# Designing a nanobody against an HPt domain-containing protein

The target was an HPt domain-containing protein from Bacteria candidate phyla.

Target sequence: MDYDLSSLEELFGKDSDDFKDILKSFIVDYDQRYPLLEKAVKERDFEQISKLAHAFKSVVGNFNLQELIEISKKIEYFGKNRILNDEESTLDALFIQFSEKIKDFRKYIENRYDLK

Starting nanobody, numbered sequentially along its chain like the target: QVQLQESGGGLVQAGGSLRLSCAKSGRGYITLVMGWFRQAPGKEREFVAAIKMSDGKTNYADSVKGRFTILRDKGMNTAYLQMNSLEPEDTAVYYCAAVAIHRRTGQLREFWGQGTQVTVSS

None of these binders was made or assayed, so all structures and binding effects are computed predictions.

## 1. L32→D and L108→Y

Changing the nanobody by L32→D in CDR1 and L108→Y in CDR3 was predicted to weaken binding. Like the leucine, D32 lay against target F12, but it brought a negative charge near target D18. Y108 added contacts with target L8 and F63 while losing a backbone hydrogen bond to N62. Either the repulsion or the lost bond could have been responsible, and the starting design remained the reference.

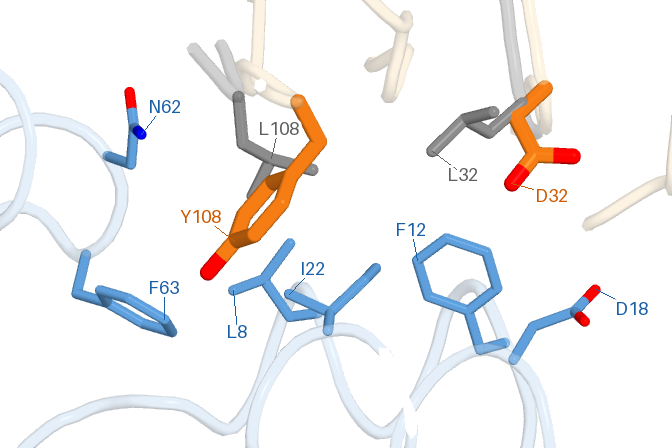
L108→Y and L32→D near target F12, D18, I22 and N62, with old side chains gray, new ones orange and target residues blue. Only one of the repeated predictions is pictured each time, with dashes for its possible hydrogen bonds; the text goes by what most predictions agree on, which may be fewer bonds.

## 2. V33→R and L108→M

Together, V33→R in CDR1 and L108→M were predicted to strengthen binding. The arginine kept valine's contacts with target L11 and F12, hydrogen-bonded to their backbones and formed a salt bridge with D18. The flexible methionine preserved leucine's contacts with target I22 and N62, including the backbone bond, and also reached L8 and F12. Both changes plausibly helped, and both entered the new reference.

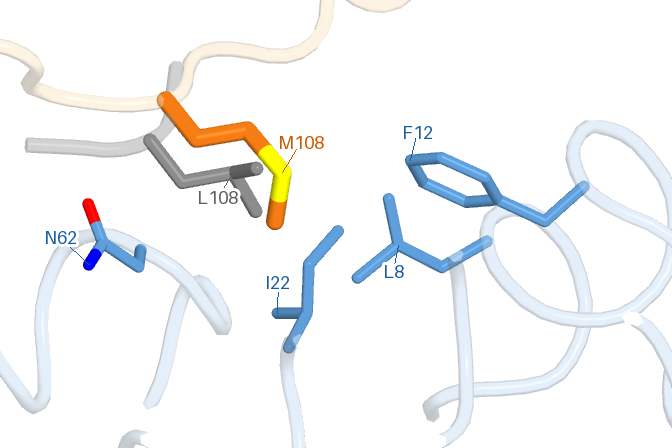
L108→M beside target L8, F12, I22 and N62.

## 3. R33→S and Q107→T

A large weakening of binding was predicted for R33→S with the CDR3 change Q107→T, and the nanobody could no longer be placed reliably. Serine could not reproduce arginine's salt bridge to target D18, and threonine may have been too short for glutamine's hydrogen bonds to target S58 and N62. The reference was kept.

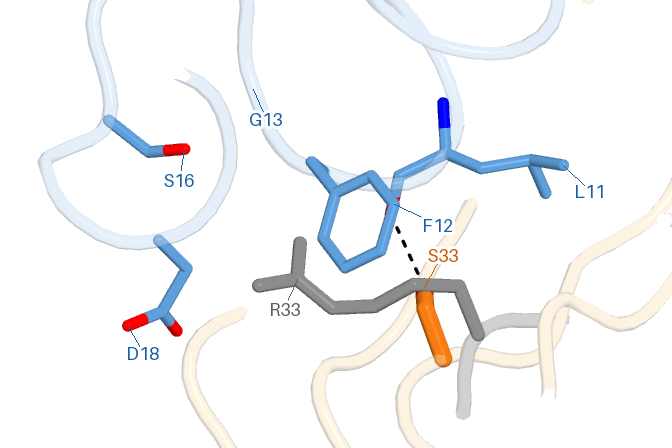
R33→S beside target L11, F12 and D18.

## 4. G35→L and Q107→M

The pair G35→L, in CDR1, and Q107→M was predicted to weaken binding severely, leaving no dependable model of the complex. In the reference, G35 just grazed target L11, so there may have been little room for a leucine. Methionine also lacked the amide with which Q107 had bonded to target S58 and N62. Neither change was retained.

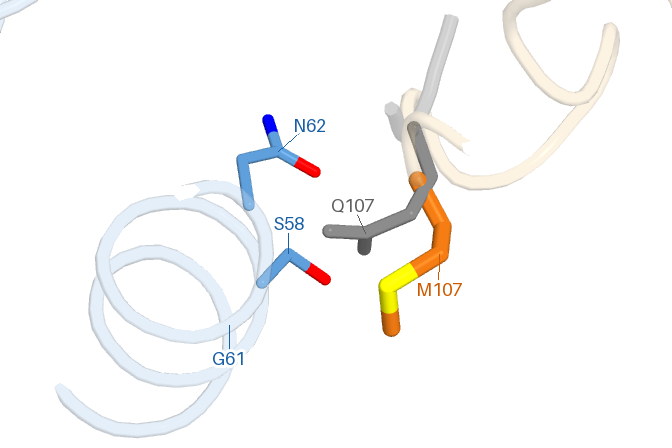
Q107→M near target S58, G61 and N62.

## 5. R33→I and A50→L

With R33→I and the CDR2 change A50→L, predicted binding weakened sharply and the binder's position became uncertain. Isoleucine offered neither the charge nor the side-chain hydrogen bonds that arginine had used at target L11, F12 and D18. A50 already touched target L11, which a larger residue might have crowded. The reference stood.

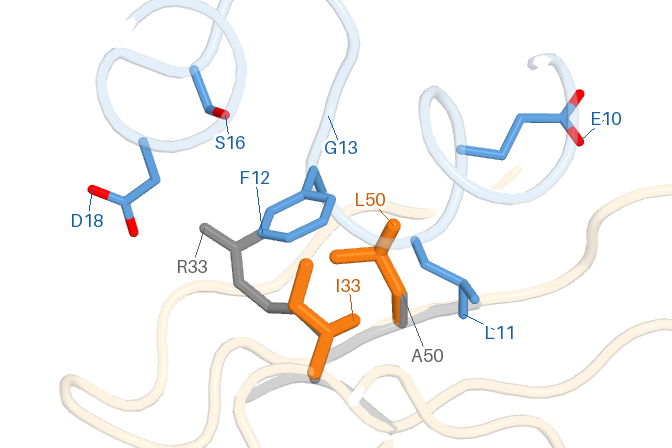
R33→I and A50→L near target L11, F12 and D18, with the variant laid onto the earlier design's pose.

## 6. Q107→R and E110→L

Two CDR3 changes, Q107→R and E110→L, were predicted to strengthen binding. The nanobody shifted on the target, and position 107 left S58 and N62 for a helical patch, where arginine hydrogen-bonded to S25, rested against V28 and paired with D29. L110 gave up glutamate's hydrogen bond to target S7, kept the contact with L8 and gained packing and a backbone bond at N62.

Elsewhere, binder R33 acquired a salt bridge to target D15, while binder K52 lost its bridge to D18. The gain may have reflected this whole rearrangement, and the variant became the reference.

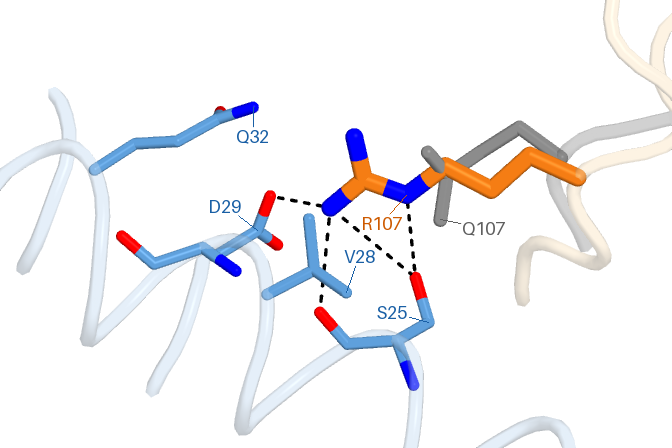
Q107→R beside target S25, V28 and D29, with the old binder laid onto the new pose.

## 7. R33→K and R107→Y

Replacing both arginines, by R33→K and R107→Y, was predicted to weaken binding greatly. No trustworthy arrangement emerged, so the new contacts were unknown. Lysine kept the charge that suited target D15 and D18 but had fewer hydrogen-bond donors, and tyrosine could not form a salt bridge with target D29. Both arginines stayed.

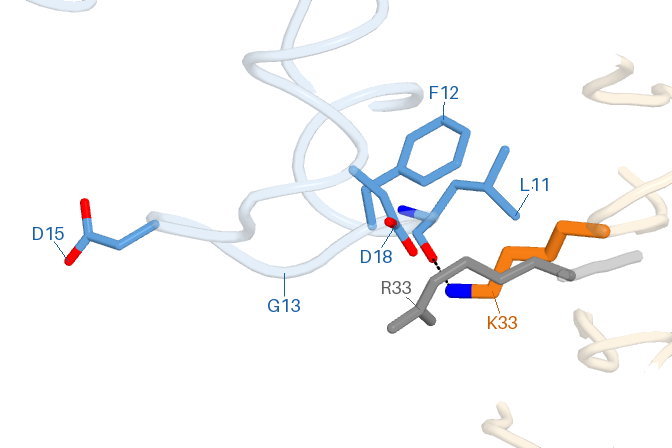
R33→K near target L11, F12, D15 and D18.

## 8. K57→S and A97→V

Stronger binding was predicted for K57→S in CDR2 combined with A97→V in CDR3. Position 57 made no consistent contact with either side chain. Valine, however, settled against target L11, which alanine had only brushed, so improved hydrophobic packing was the likelier explanation, though it was not isolated.

Binder R45 and W112 gained hydrogen bonds to target N62, and binder L110 reached I22 while losing its backbone bond to N62. The bridge from binder R33 to target D18 also disappeared. Both changes were carried into the reference.

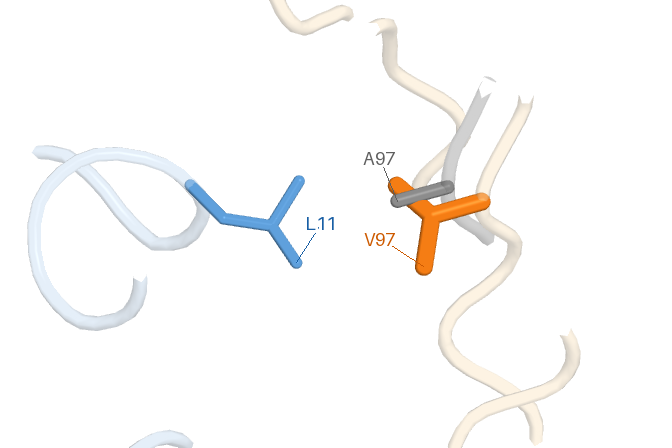
A97→V beside target L11.

## 9. V97→I and R107→L

The changes V97→I and R107→L were predicted to weaken binding. Isoleucine met target L11 much as valine had. Leucine lay against target S25 and V28 but lost the hydrogen bond to S25 and the bridge to D29. Those polar contacts apparently outweighed the cost of holding an arginine near the target's own R33, and the reference was unchanged.

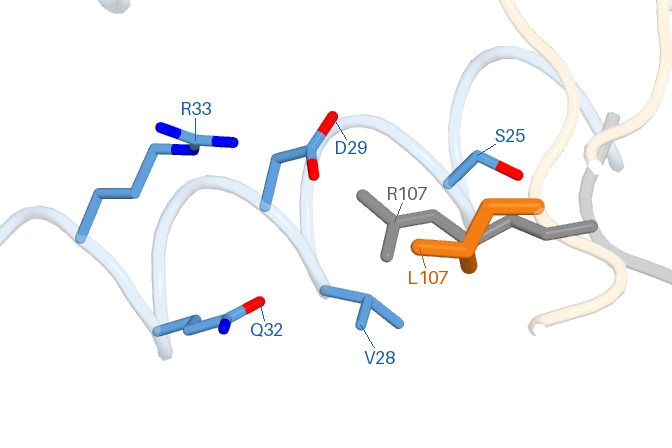
R107→L among target S25, V28, D29 and R33.

## 10. K52→R and N59→V

In CDR2, K52→R and N59→V were predicted to leave binding about the same. Arginine preserved lysine's salt bridge to target D15. Valine lost asparagine's hydrogen bond to the backbone of target E10 and only skimmed E10 and G13, suggesting that this bond was dispensable unless the arginine compensated. Neither change was adopted.

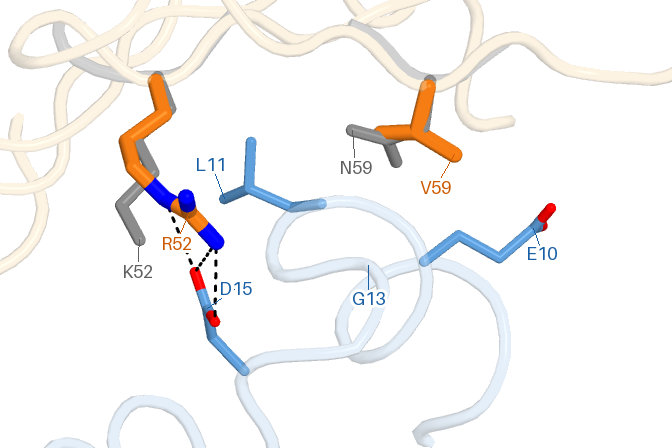
N59→V and K52→R near target E10, G13 and D15.

## 11. V97→A and R107→E

Predicted binding weakened with V97→A and R107→E. The return to alanine loosened the contact with target L11, while glutamate replaced the salt bridge to target D29 with a pairing of like charges. Both effects were probably unfavorable, despite added contacts from binder W112 to target L8 and N62. The reference was retained.

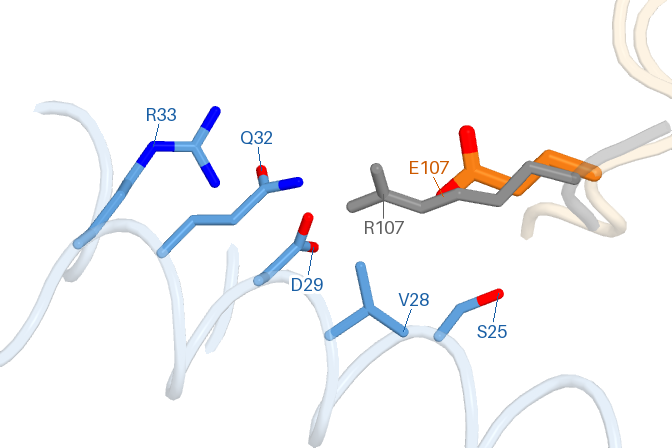
R107→E near target S25, V28 and D29.

## 12. R33→K and L110→F

Combining R33→K with L110→F was predicted to weaken binding markedly. Lysine kept the bridge to target D15 and bonded to the L11 and F12 backbones, but no longer packed against F12. Phenylalanine added target L11 and F12 to leucine's contacts. Its bulk may have disturbed the fit, since binder R45 and W112 lost their bonds to target N62, but the contacts did not explain so large a decline. Both changes were discarded.

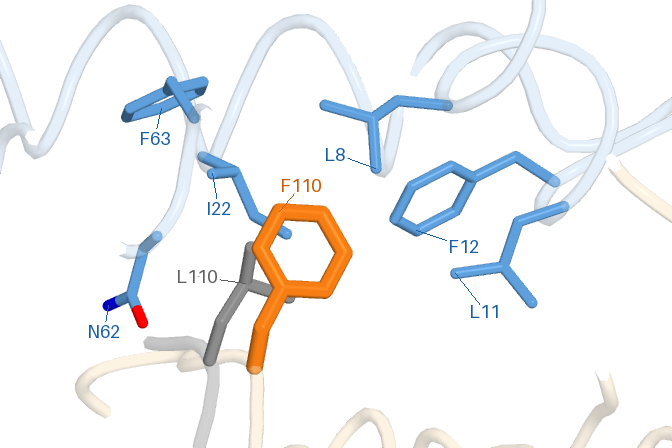
L110→F among target L8, L11, F12, I22 and N62.

## 13. R107→K and M108→T

The neighboring changes R107→K and M108→T were predicted to weaken binding. Lysine made only glancing contact around target S25 and D29, although binder R109 took up a bridge to D29. In the reference, M108 had come to lie across target D18, D21 and I22. The shorter threonine kept only I22 and a backbone bond to S25, so reduced coverage may have contributed. The reference stayed in place.

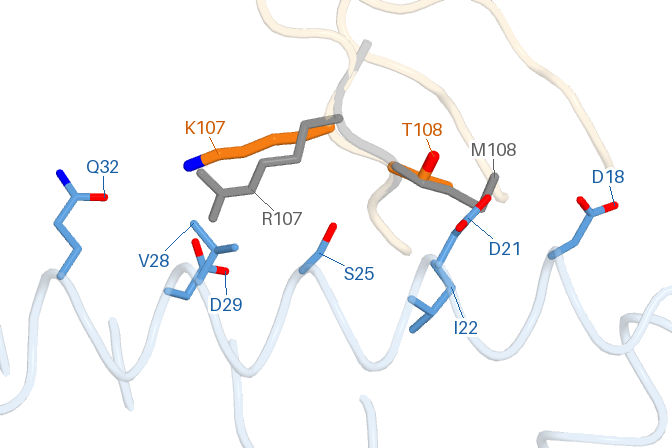
R107→K and M108→T along target D18, D21, I22, S25 and D29.

## 14. G35→S and N59→G

For G35→S with N59→G, the prediction was much weaker binding, without a credible bound position. Glycine removed the side chain that bonded to the backbone of target E10, but losing that bond had been tolerated in trial 10. Crowding of target L11 by S35, or added flexibility from G59, therefore seemed more likely. Neither change was kept.

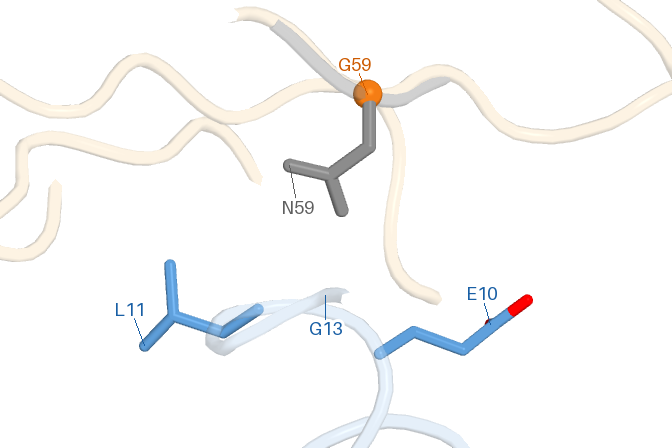
N59→G near target E10, L11 and G13, with the variant laid onto the earlier design's pose.

## 15. R107→K and L110→I

No appreciable difference in binding was predicted for R107→K and L110→I. This time lysine bridged to target D29, although it lacked arginine's contacts with S25 and V28. Isoleucine kept leucine's contacts and added target F12 and a backbone bond to N62. Lysine thus appeared tolerable in this combination, which made M108→T the more suspect change in trial 13. The reference was not replaced.

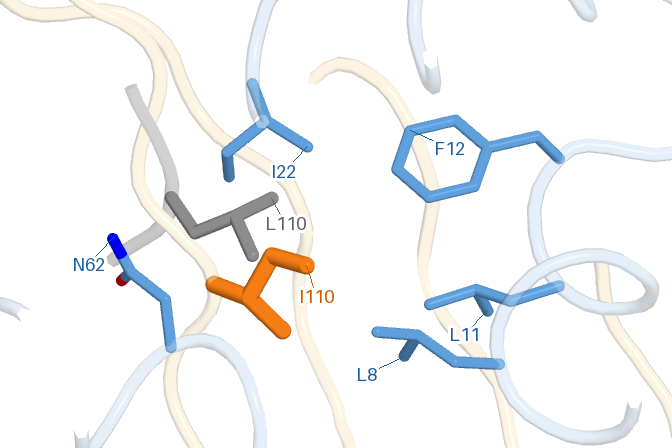
L110→I beside target L8, F12, I22 and N62.

## 16. A50→L and N59→K

Introducing A50→L and N59→K was predicted to weaken binding substantially. L50 still touched target L11, and lysine exchanged the hydrogen bond to target E10 for a salt bridge. Yet binder R45 and W112 lost their bonds to target N62, and binder F47 no longer packed against S7. The larger residue at 50 may have hindered close seating, and the reference was kept.

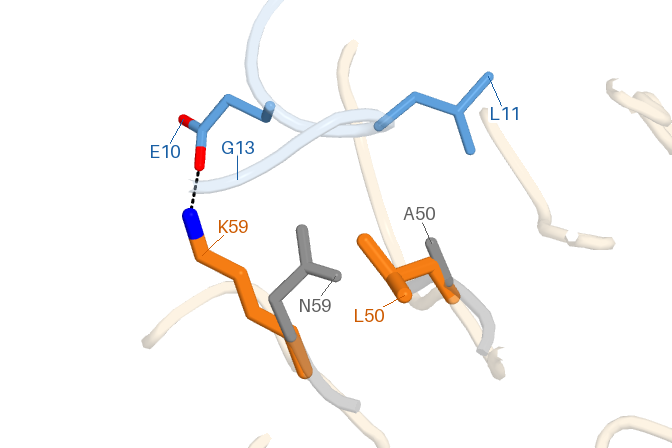
N59→K and A50→L beside target E10, L11 and G13.

## 17. R33→Y and R107→E

Binding was predicted to weaken steeply after R33→Y and R107→E. Tyrosine lay against target L11, F12 and D18 and hydrogen-bonded to S16 and D18, but target D15 lost its bridges to both position 33 and binder K52. Glutamate again faced target D29. The aromatic contacts apparently could not offset the poorer charge match, and both changes were dropped.

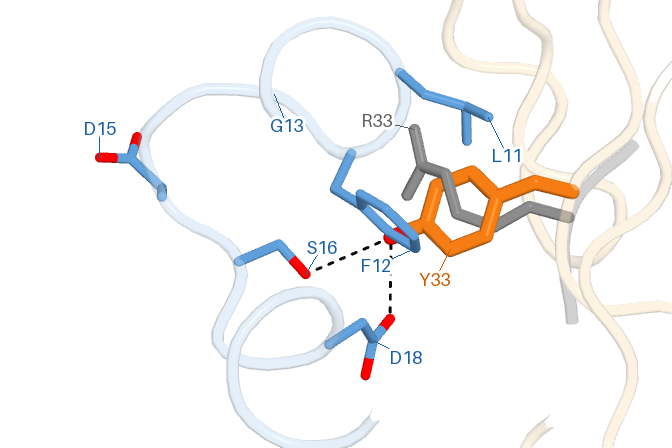
R33→Y near target L11, F12, D15, S16 and D18.

## 18. A50→L and R107→Y

A heavy loss of binding strength was predicted for A50→L with R107→Y. Tyrosine retained only the contact with target V28, while binder R109 took over the interactions with S25 and D29. L50 touched target L11, but binder N59 lost its bond to E10. Each change had already appeared in another strongly weakened variant, so neither could be singled out, and the reference stood.

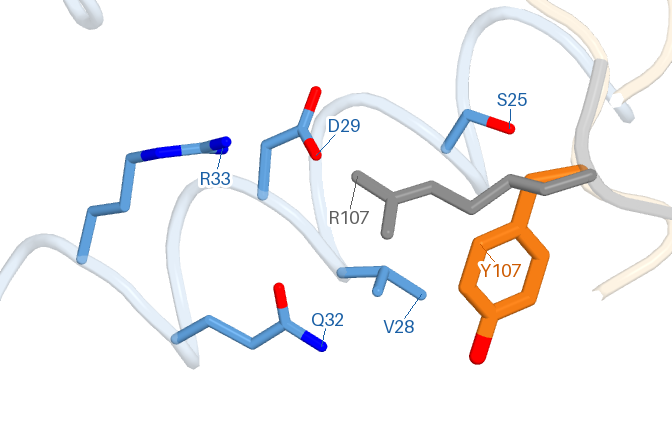
R107→Y near target S25, V28 and D29.

## 19. R33→V and R107→S

Finally, R33→V and R107→S were predicted to weaken binding considerably. Valine touched target L11 and F12 without bridging to D15, and serine left the D29 patch and only grazed S58. The nanobody shifted, recovering contacts seen early on, from binder K52 to target D18 and from binder M108 to N62. This suggested that the arginines helped to hold the later orientation, and both were retained.

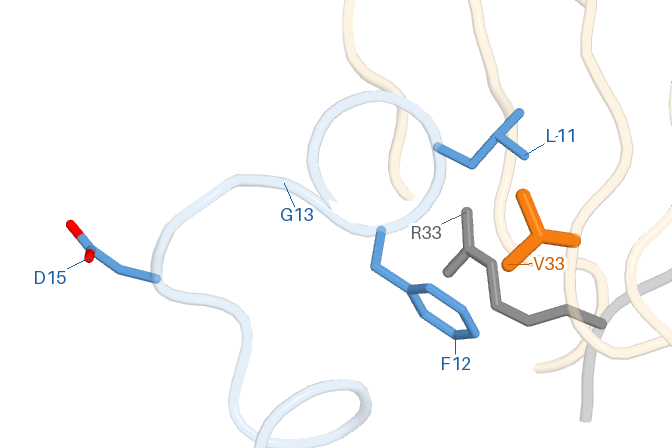
R33→V near target L11, F12 and D15.

## The best design

The best design was the reference established in trial 8, carrying V33→R, K57→S, A97→V, Q107→R, L108→M and E110→L. It was predicted to bind far more strongly than the starting nanobody, and its interface was modelled with confidence.

Final sequence: QVQLQESGGGLVQAGGSLRLSCAKSGRGYITLRMGWFRQAPGKEREFVAAIKMSDGSTNYADSVKGRFTILRDKGMNTAYLQMNSLEPEDTAVYYCVAVAIHRRTGRMRLFWGQGTQVTVSS

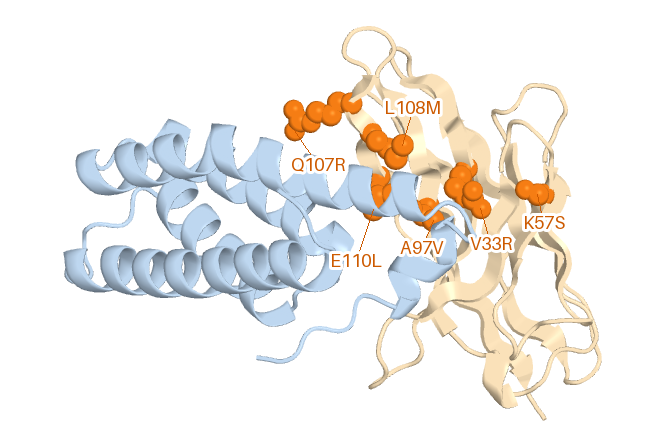
The whole final complex, with the target pale blue, the binder pale orange and side chains that differ from the start as orange spheres.

## What the predictions favored

The predictions favored a closely fitted hydrophobic center flanked by positive charges, although paired changes left individual contributions uncertain. Target L11 was surrounded by binder F37, F47, A50, V97 and V99, with V99 also meeting F12. Valine appeared to suit position 97, and leucine or isoleucine suited 110, against target L8, I22 and N62. The long methionine at 108 covered target D18, D21 and I22.

On one flank, arginine at binder position 33 combined packing against target F12, a bond to the L11 backbone and a bridge to D15, supported by lysine or arginine at 52. On the other, arginine at 107 engaged target S25, V28 and D29, with lysine tolerated in one combination. The framework residues R45 and W112 added hydrogen bonds around target N62.

The variants with weaker predicted binding argued against replacing binder R33, enlarging G35 or A50, shortening M108 or placing an aromatic ring at 110. They also disfavored uncharged replacements for R107 and acidic residues at binder positions 32 and 107, where these faced the target's aspartates.